Nanobody designs against a DUF1934 domain-containing protein

The target was a DUF1934 domain-containing protein from Eubacteriales, possibly a single domain of it. Its site lay mostly along beta strands.

Target sequence: MKIIYTVGGVLNKGFVGQISYTVCLDKEYREMDIAFTFDKQHYTHITEEAETEFIAACKGEYESEIREKEQIINTLKGMKTEIHTIATMNDAFIGGVHKQLTERHMHYSCEYTSEGCLPQESLQGVIRLTLVVFNVILDDTHYEVTLSVNGEEKGGSHV

Starting nanobody (VHH): QVQLVESGGALVQPGGSLRLSCAASGFPLRDYAMRWYRQAPGKEREWVAYISRLGGVKSYEDSVKGRFTISRDDARNTVYLQMNSLKPEDTAVYYCAKERPGYPPGEIDSWGQGTQVTVSS

Predicted starting complex, target first:
Amino acid sequence: MKIIYTVGGVLNKGFVGQISYTVCLDKEYREMDIAFTFDKQHYTHITEEAETEFIAACKGEYESEIREKEQIINTLKGMKTEIHTIATMNDAFIGGVHKQLTERHMHYSCEYTSEGCLPQESLQGVIRLTLVVFNVILDDTHYEVTLSVNGEEKGGSHV
Amino acid sequence: QVQLVESGGALVQPGGSLRLSCAASGFPLRDYAMRWYRQAPGKEREWVAYISRLGGVKSYEDSVKGRFTISRDDARNTVYLQMNSLKPEDTAVYYCAKERPGYPPGEIDSWGQGTQVTVSS
């Protein structure tokens, strides 16, 4: 497949929002892949600062239930950065991925369509990918989006 | 013609460091995500590290996390693997790999010939 668009960015702890990328396809294609990857999904090392921040963020009932260091550490190990991806073609929904994977694809071909995506016979016009960002837990969380295509349609654009 | 040439493999003591290089030719490195793999004697080839097309996203196999660092220099068409705190279990032939864009994820369309890393006491 040929890469036609790549974009990246950095998310910092506490960011919540939506980020959209719009790509105009130059031609009609039979196969498309939208790849999304990011690096910091979980705590890899539990620091005293992370424990302190967690305790400070808890309110009332949760604080009273999380009094032992082991319970705090186990809760922190379960926390994750949560990003959902949604794609549209010409403002129509074509797919969404809710799985908490640091590398995921929305793939469209005659042989295979990714889970959560709607089969497309032809890929043309305006593709929009939206990142729905929930709980970023670590600073300097990098992500990258790659859009790839294959199977250029013939019979209209060129002689 | 697509070609990947690894270098920098050597014999080192435990706790030592090495920097592997992967010189790419026949394609612009900047267009591709890149990976390192390794193969120990009698074992299957295993993934070690990943670097995204723009170089912003890096990921590592759990056993090397914190010790190994992947990087890229697209102007020199070269990928690197910095290996620190080396252990006997890191002994393997290390391969640079060009990732195929699209699906399935992690599919490799080109391999280097490999460079031998030996960690022995």
């Amino acid at each position: 497949m040929k890469i036609i668009y790549t974009v990246g960015g950095v998310l910092n702890k506490g960011f919540v929002g939506q980020i959209s990328y719009t790509v105009c396809l130059d031609k009609e294609y039979r196969e498309m892949d939208i790849a999304f990857t990011f690096d910091k999904q979980h705590y890899t090392h539990i620091t005293e600062e992370a424990e302190t921040e967690f305790i400070a963020a808890c309110k009332g009932e949760y604080e009273s239930e999380i009094r032992e260091k082991e319970q705090i550490i186990n809760t922190l190990k379960g926390m994750k950065t949560e990003i959902h991806t949604i794609a549209t073609m010409n403002d129509a929904f074509i797919g969404g991925v809710h799985k908490q994977l640091t590398e995921r694809h929305m793939h469209y071909s005659c042989e295979y369509t990714s889970e959560g995506c709607l089969p497309q016979e032809s890929l043309q016009g305006v593709i929009r990918l939206t990142l729905v960002v929930f709980n970023v837990i670590l600073d300097d969380t990098h992500y990258e989006v790659t859009l790839s295509v294959n199977g250029e349609e013939k019979g209209g654009s060129h002689v | 013609q697509v070609q990947l040439v690894e270098s920098g493999g050597a014999l080192v003591q435990p706790g030592g460091s090495l920097r592997l290089s992967c010189a790419a030719s026949g394609f612009p490195l900047r267009d591709y995500a890149m990976r390192w793999y390794r193969q120990a004697p009698g074992k299957e080839r295993e993934w070690v590290a990943y670097i995204s097309r723009l170089g912003g996203v890096k990921s590592y196999e759990d056993s090397v996390k914190g010790r190994f660092t992947i990087s890229r220099d697209d102007a020199r068409n070269t990928v690197y693997l910095q290996m620190n705190s080396l252990k006997p279990e890191d002994t393997a032939v290390y391969y640079c790999a060009k990732e195929r864009p699209g699906y399935p994820p992690g599919e490799i369309d080109s391999w280097g010939q490999g460079t031998q890393v030996t960690v022995s006491s």

All structures and binding outcomes described here came from computational prediction, and none was measured. Residues were numbered sequentially along each chain, without an antibody numbering scheme. Every swap was made in the working design, the best binder so far, which was initially the starting nanobody.

Design 1. CDR2 received glutamate in place of Arg53 and asparagine in place of Gly55. Arg53 had packed against target Ile3 and Thr6, with a hydrogen bond to Thr6 and a backbone hydrogen bond to Glu144, which Gly55 grazed. In the working design, these swaps seemed strongly unfavorable to predicted binding. No reliable pose emerged, perhaps because the new carboxylate repelled target Glu144.

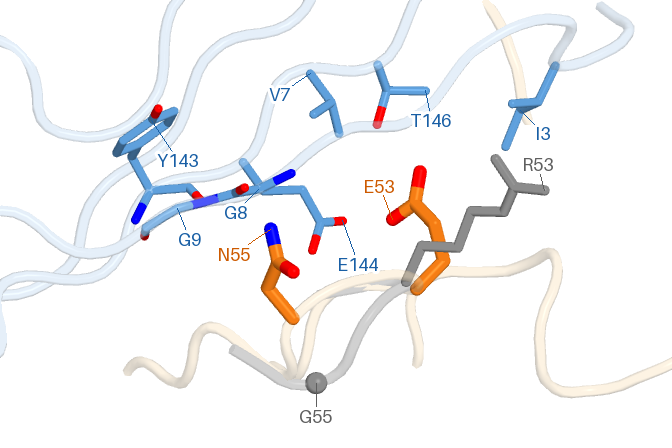
Glutamate in place of Arg53 and asparagine in place of Gly55, overlaid on the earlier pose, with old side chains gray, new ones orange and target residues, including Ile3 and Glu144, blue. Throughout, dashed lines are the polar contacts of just the one model drawn; a bond that most other predictions lack is treated as absent in the text.

Design 2. Lysine went in place of Leu54 and histidine in place of Val57. Leu54 had touched target Thr6, Val7 and Glu144, while Val57 sat against target Thr37, Phe38, Asp39, His142 and Tyr143. The target was predicted to find this variant a far looser partner. Its placement was uncertain, and losing two nonpolar CDR2 contacts together may have been responsible.

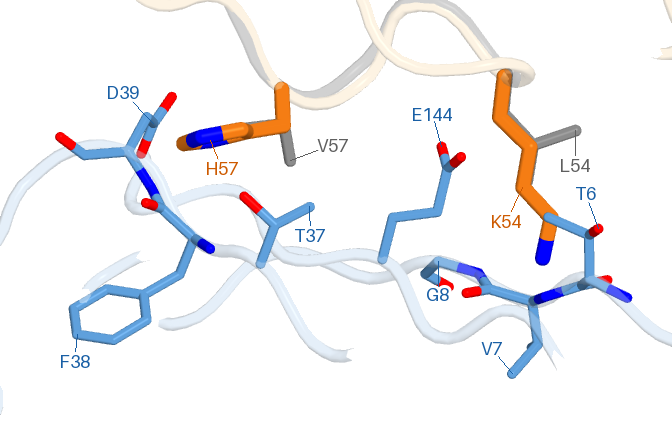
Lysine in place of Leu54 and histidine in place of Val57, overlaid near target Val7 and Phe38.

Design 3. This design had histidine in place of Arg35 in CDR1 and tyrosine in place of Arg53. Arg35 had formed a salt bridge with target Glu103, and Arg53 had lain against target Ile3 and Thr6. In the model it looked like a much worse binder than the working design. No dependable pose was found. Histidine, shorter and mostly neutral, probably could not maintain the bridge, though either swap could have been at fault.

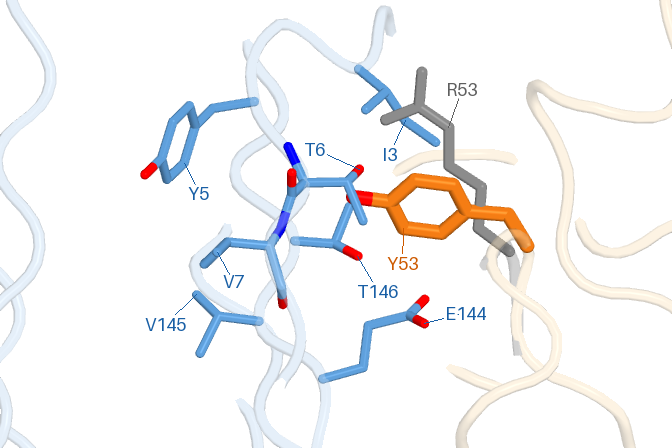
Tyrosine in place of Arg53, overlaid near target Ile3, Thr6 and Glu144.

Design 4. The swaps were valine in place of Asp31, a CDR1 residue that brushed target Ile3, and histidine in place of Val57, beside target Phe38 and Tyr143. The sequence was computed to bind about as tightly as before and was not carried forward. It docked differently: Val31 had no steady contact, while His57 met target Ile3, Ala35 and Thr146 and hydrogen-bonded to Ser148. The tie therefore did not show that histidine suited valine's original patch.

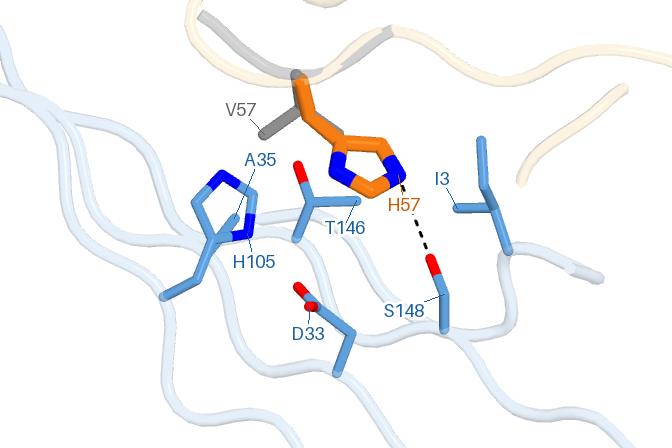
Histidine in place of Val57 near target Ile3, Ala35 and Ser148, with the old binder overlaid on the new pose.

Design 5. CDR3 received glycine in place of Tyr103 and arginine in place of Glu107. Tyr103 had rested on target His107 and Tyr112, whereas Glu107 had no lasting contact. After these swaps the binder was expected to bind tighter, and it became the working design. Binder Gly102 and Gly103 gained backbone hydrogen bonds to target His107 and His105, respectively, and binder Pro105 reached target Glu103. Removing the ring may have let the main chain approach the strand. Arg107 made no steady contact, but its charge could have contributed.

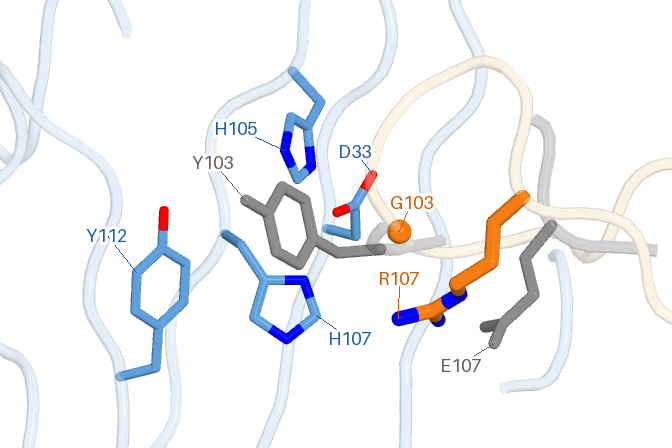
Glycine in place of Tyr103 and arginine in place of Glu107, with target His105, His107 and Tyr112.

Design 6. Leucine went in place of Val57, on the patch around target Phe38, and alanine in place of Pro104, which had leaned on target His105. The variant showed much poorer predicted binding. It could not be placed with confidence. Losing proline's rigidity may have loosened CDR3, although the swaps were not tested separately.

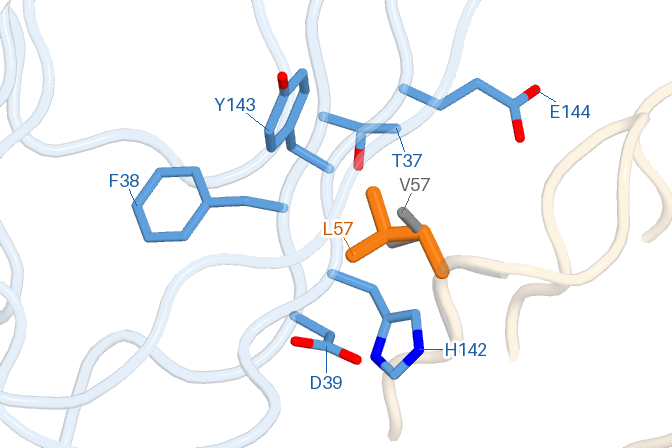
Leucine in place of Val57, overlaid near target Phe38, His142 and Tyr143.

Design 7. This design carried isoleucine in place of Gly103 and aspartate in place of Pro105. The glycine had hydrogen-bonded to target His105, and the proline had touched target Glu103. The pair seemed highly unfavorable to modelled binding. Ile103 only grazed target Asp33, and Asp105 held no contact. Added bulk and an acid near target Glu103 plausibly pushed the loop away.

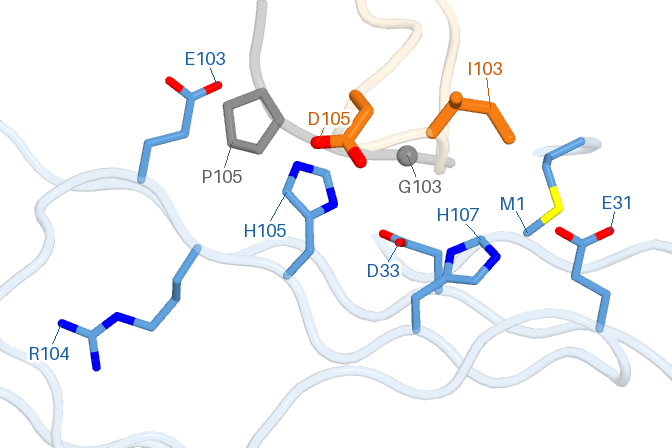
Isoleucine in place of Gly103 and aspartate in place of Pro105, with target Asp33, Glu103 and His105.

Design 8. The swaps were glutamate in place of Arg53 and alanine in place of Pro101 in CDR3. Both old residues had packed against target Ile3. With these built in, the target was expected to find the binder a much looser partner. There was no trustworthy pose. As in design 1, an acid beside target Glu144 was a possible cause.

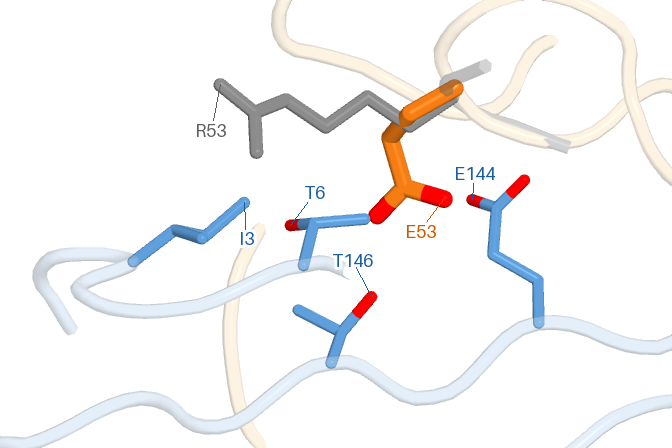
Glutamate in place of Arg53, overlaid near target Ile3 and Glu144.

Design 9. Glutamine went in place of Gly103 and histidine in place of Pro104, both of which had contacted target His105. The variant looked like a worse binder than the working design in the prediction. Gln103 merely brushed that histidine, and His104 settled against target Tyr112. The new contact apparently did not repay the lost packing and backbone hydrogen bond.

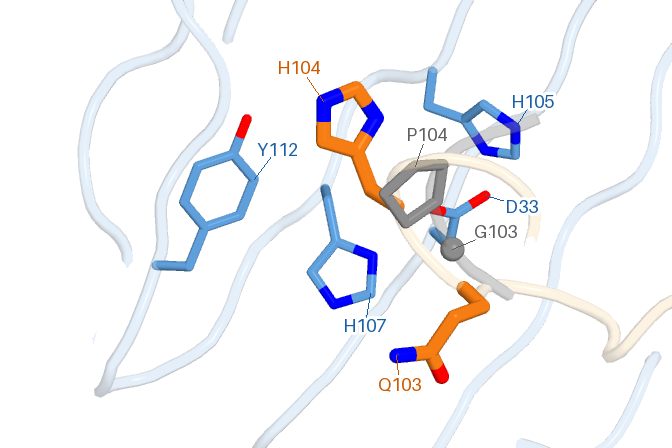
Glutamine in place of Gly103 and histidine in place of Pro104, with target His105 and Tyr112.

Design 10. This design had isoleucine in place of Arg53 and leucine in place of Pro101. Both old residues had touched target Ile3, and Arg53 had also hydrogen-bonded to target Thr6 and Glu144. The sequence was predicted to bind far more tightly and became the working design. Ile53 packed against target Ile3 and Thr146 and kept the backbone bond to Glu144, while Leu101 spread over target Met1, Lys2, Ile3 and Ser148. Together they probably buried more nonpolar surface around target Ile3, outweighing the lost Thr6 bond.

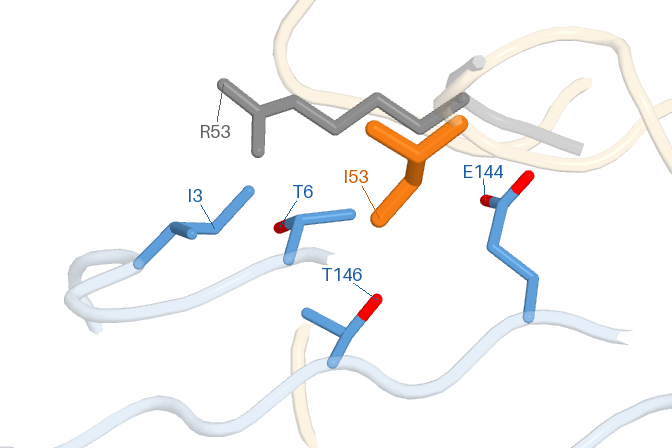
Isoleucine in place of Arg53, with target Ile3, Thr6, Glu144 and Thr146.

Design 11. CDR2 received arginine in place of Tyr50 and asparagine in place of Val57. Tyr50 had lightly touched target Thr37 and Glu103, and Val57 had occupied the patch around target Phe38. After the swaps, the modelled binder likely bound much more loosely. No convincing pose formed. A polar amide may have suited valine's patch poorly, but the arginine's share was unknown.

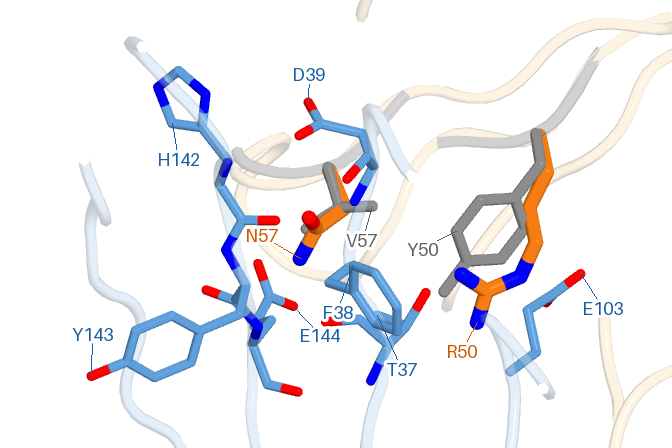
Arginine in place of Tyr50 and asparagine in place of Val57, overlaid near target Thr37, Phe38 and Glu103.

Design 12. The swaps were isoleucine in place of Leu101, which had covered the target's N-terminus and Ser148, and lysine in place of Gly102, which had a backbone bond to target His107. The variant showed far poorer computed binding. The pose changed, and neither new residue kept steady contact. Branching nearer the backbone, or a long side chain replacing glycine, may have spoiled the loop's fit.

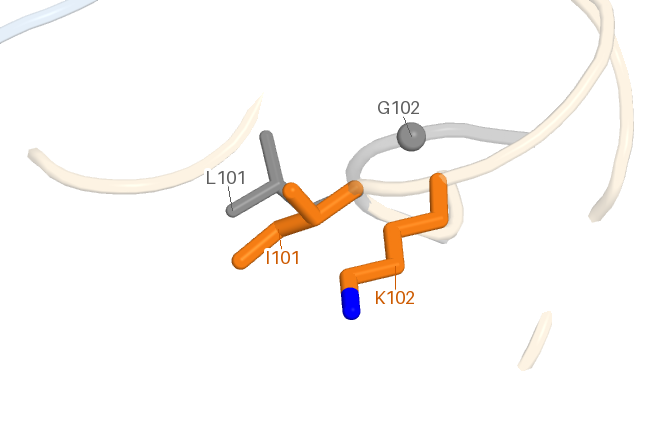
Isoleucine in place of Leu101 and lysine in place of Gly102, with the old binder overlaid on the new pose.

Design 13. Leucine went in place of Gly102 and histidine in place of Gly103. The glycines had made backbone hydrogen bonds to target His107 and His105. Placed in the working design, the swaps seemed very unfavorable to predicted binding. The pose was too uncertain to read. This stretch may have needed glycine's small size or its freedom to bend.

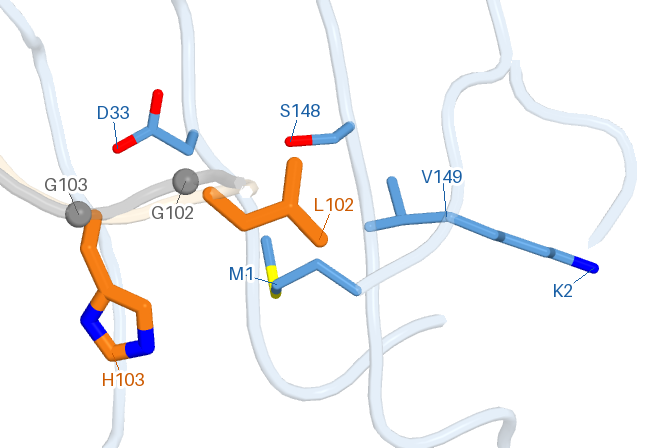
Leucine in place of Gly102 and histidine in place of Gly103, overlaid near target Met1, Lys2 and Asp33.

Design 14. This design carried leucine in place of Val57, beside target Phe38, and arginine in place of Pro105, which had rested on target Glu103 and His105. The target was predicted to find it a looser partner. Leu57 kept valine's contacts and added target Glu144, and binder Gly56 and Gly103 gained backbone bonds to target Glu144 and Asp33. Arg105 formed a salt bridge with target Glu103, which no longer sat close to binder Glu99. However, binder Arg35 lost its own bridge and Ile53 its backbone bond, so the new contacts may have displaced better ones.

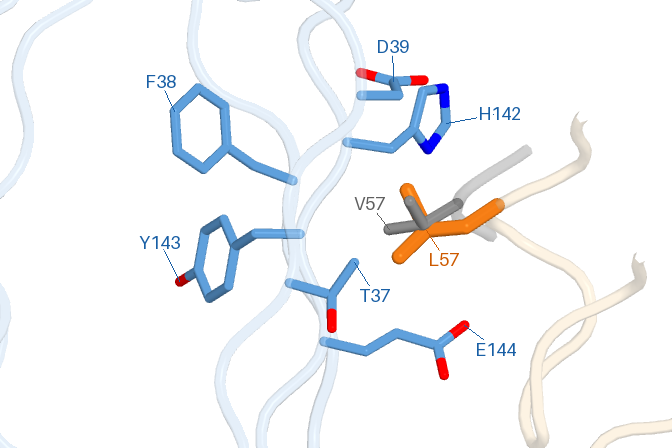
Leucine in place of Val57, with target Phe38, Tyr143 and Glu144.

Design 15. Histidine went in place of Ile53, which had touched target Ile3 and Thr146, and lysine in place of Pro105, which had touched target Glu103 and His105. As modelled, the variant looked like a far worse binder than the working design. His53 kept isoleucine's contacts and added a hydrogen bond to target Thr6, but Lys105 missed target His105 and Leu101 lost target Ser148. These modest changes did not fully explain so large a drop.

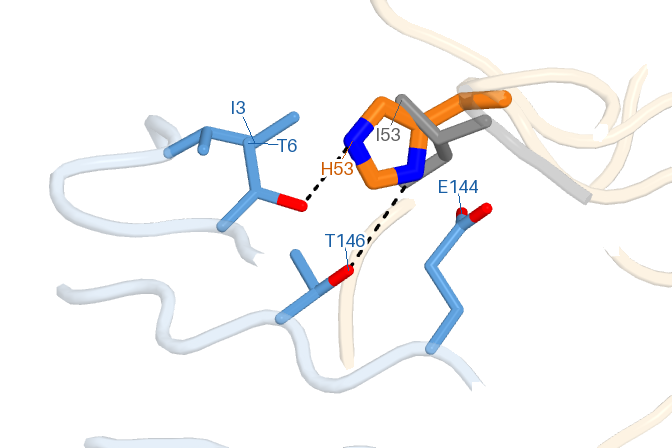
Histidine in place of Ile53, with target Ile3, Thr6 and Thr146.

Design 10 was the best overall, with a confidently modelled interface and far better predicted binding than the start. It carried Gly103 and Arg107 from design 5, along with Ile53 and Leu101.

Final sequence: QVQLVESGGALVQPGGSLRLSCAASGFPLRDYAMRWYRQAPGKEREWVAYISILGGVKSYEDSVKGRFTISRDDARNTVYLQMNSLKPEDTAVYYCAKERLGGPPGRIDSWGQGTQVTVSS

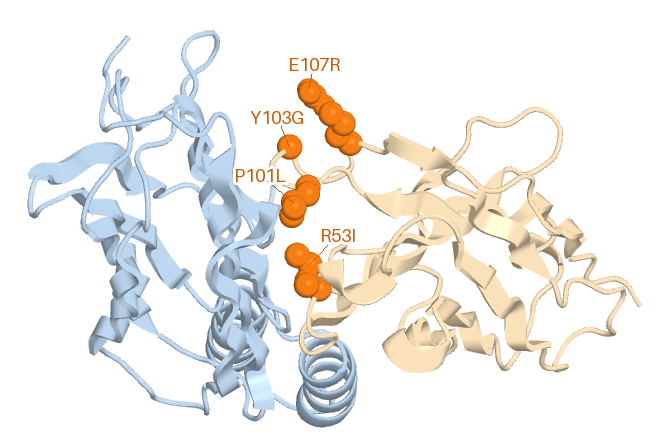
The final complex, with the target pale blue, the binder pale orange and side chains differing from the start as orange spheres.

The predictions favored aliphatic side chains at binder positions 53 and 101, specifically isoleucine and leucine around target Ile3, with Leu54 on target Val7 and Val57 beside target Phe38 and Tyr143. They favored keeping binder Arg35 paired with target Glu103, and binder Ser52, Ile53 and Leu54 hydrogen-bonded to target Glu144. In CDR3 they preferred glycines at 102 and 103, bonded through the backbone to target His107 and His105, followed by prolines at 104 and 105. Designs with an acid at 53, side chains at 102 or 103, or a charge at 105 all fared worse, and none that replaced Val57 improved. Because every swap came with a partner, these preferences for single positions remained inferences.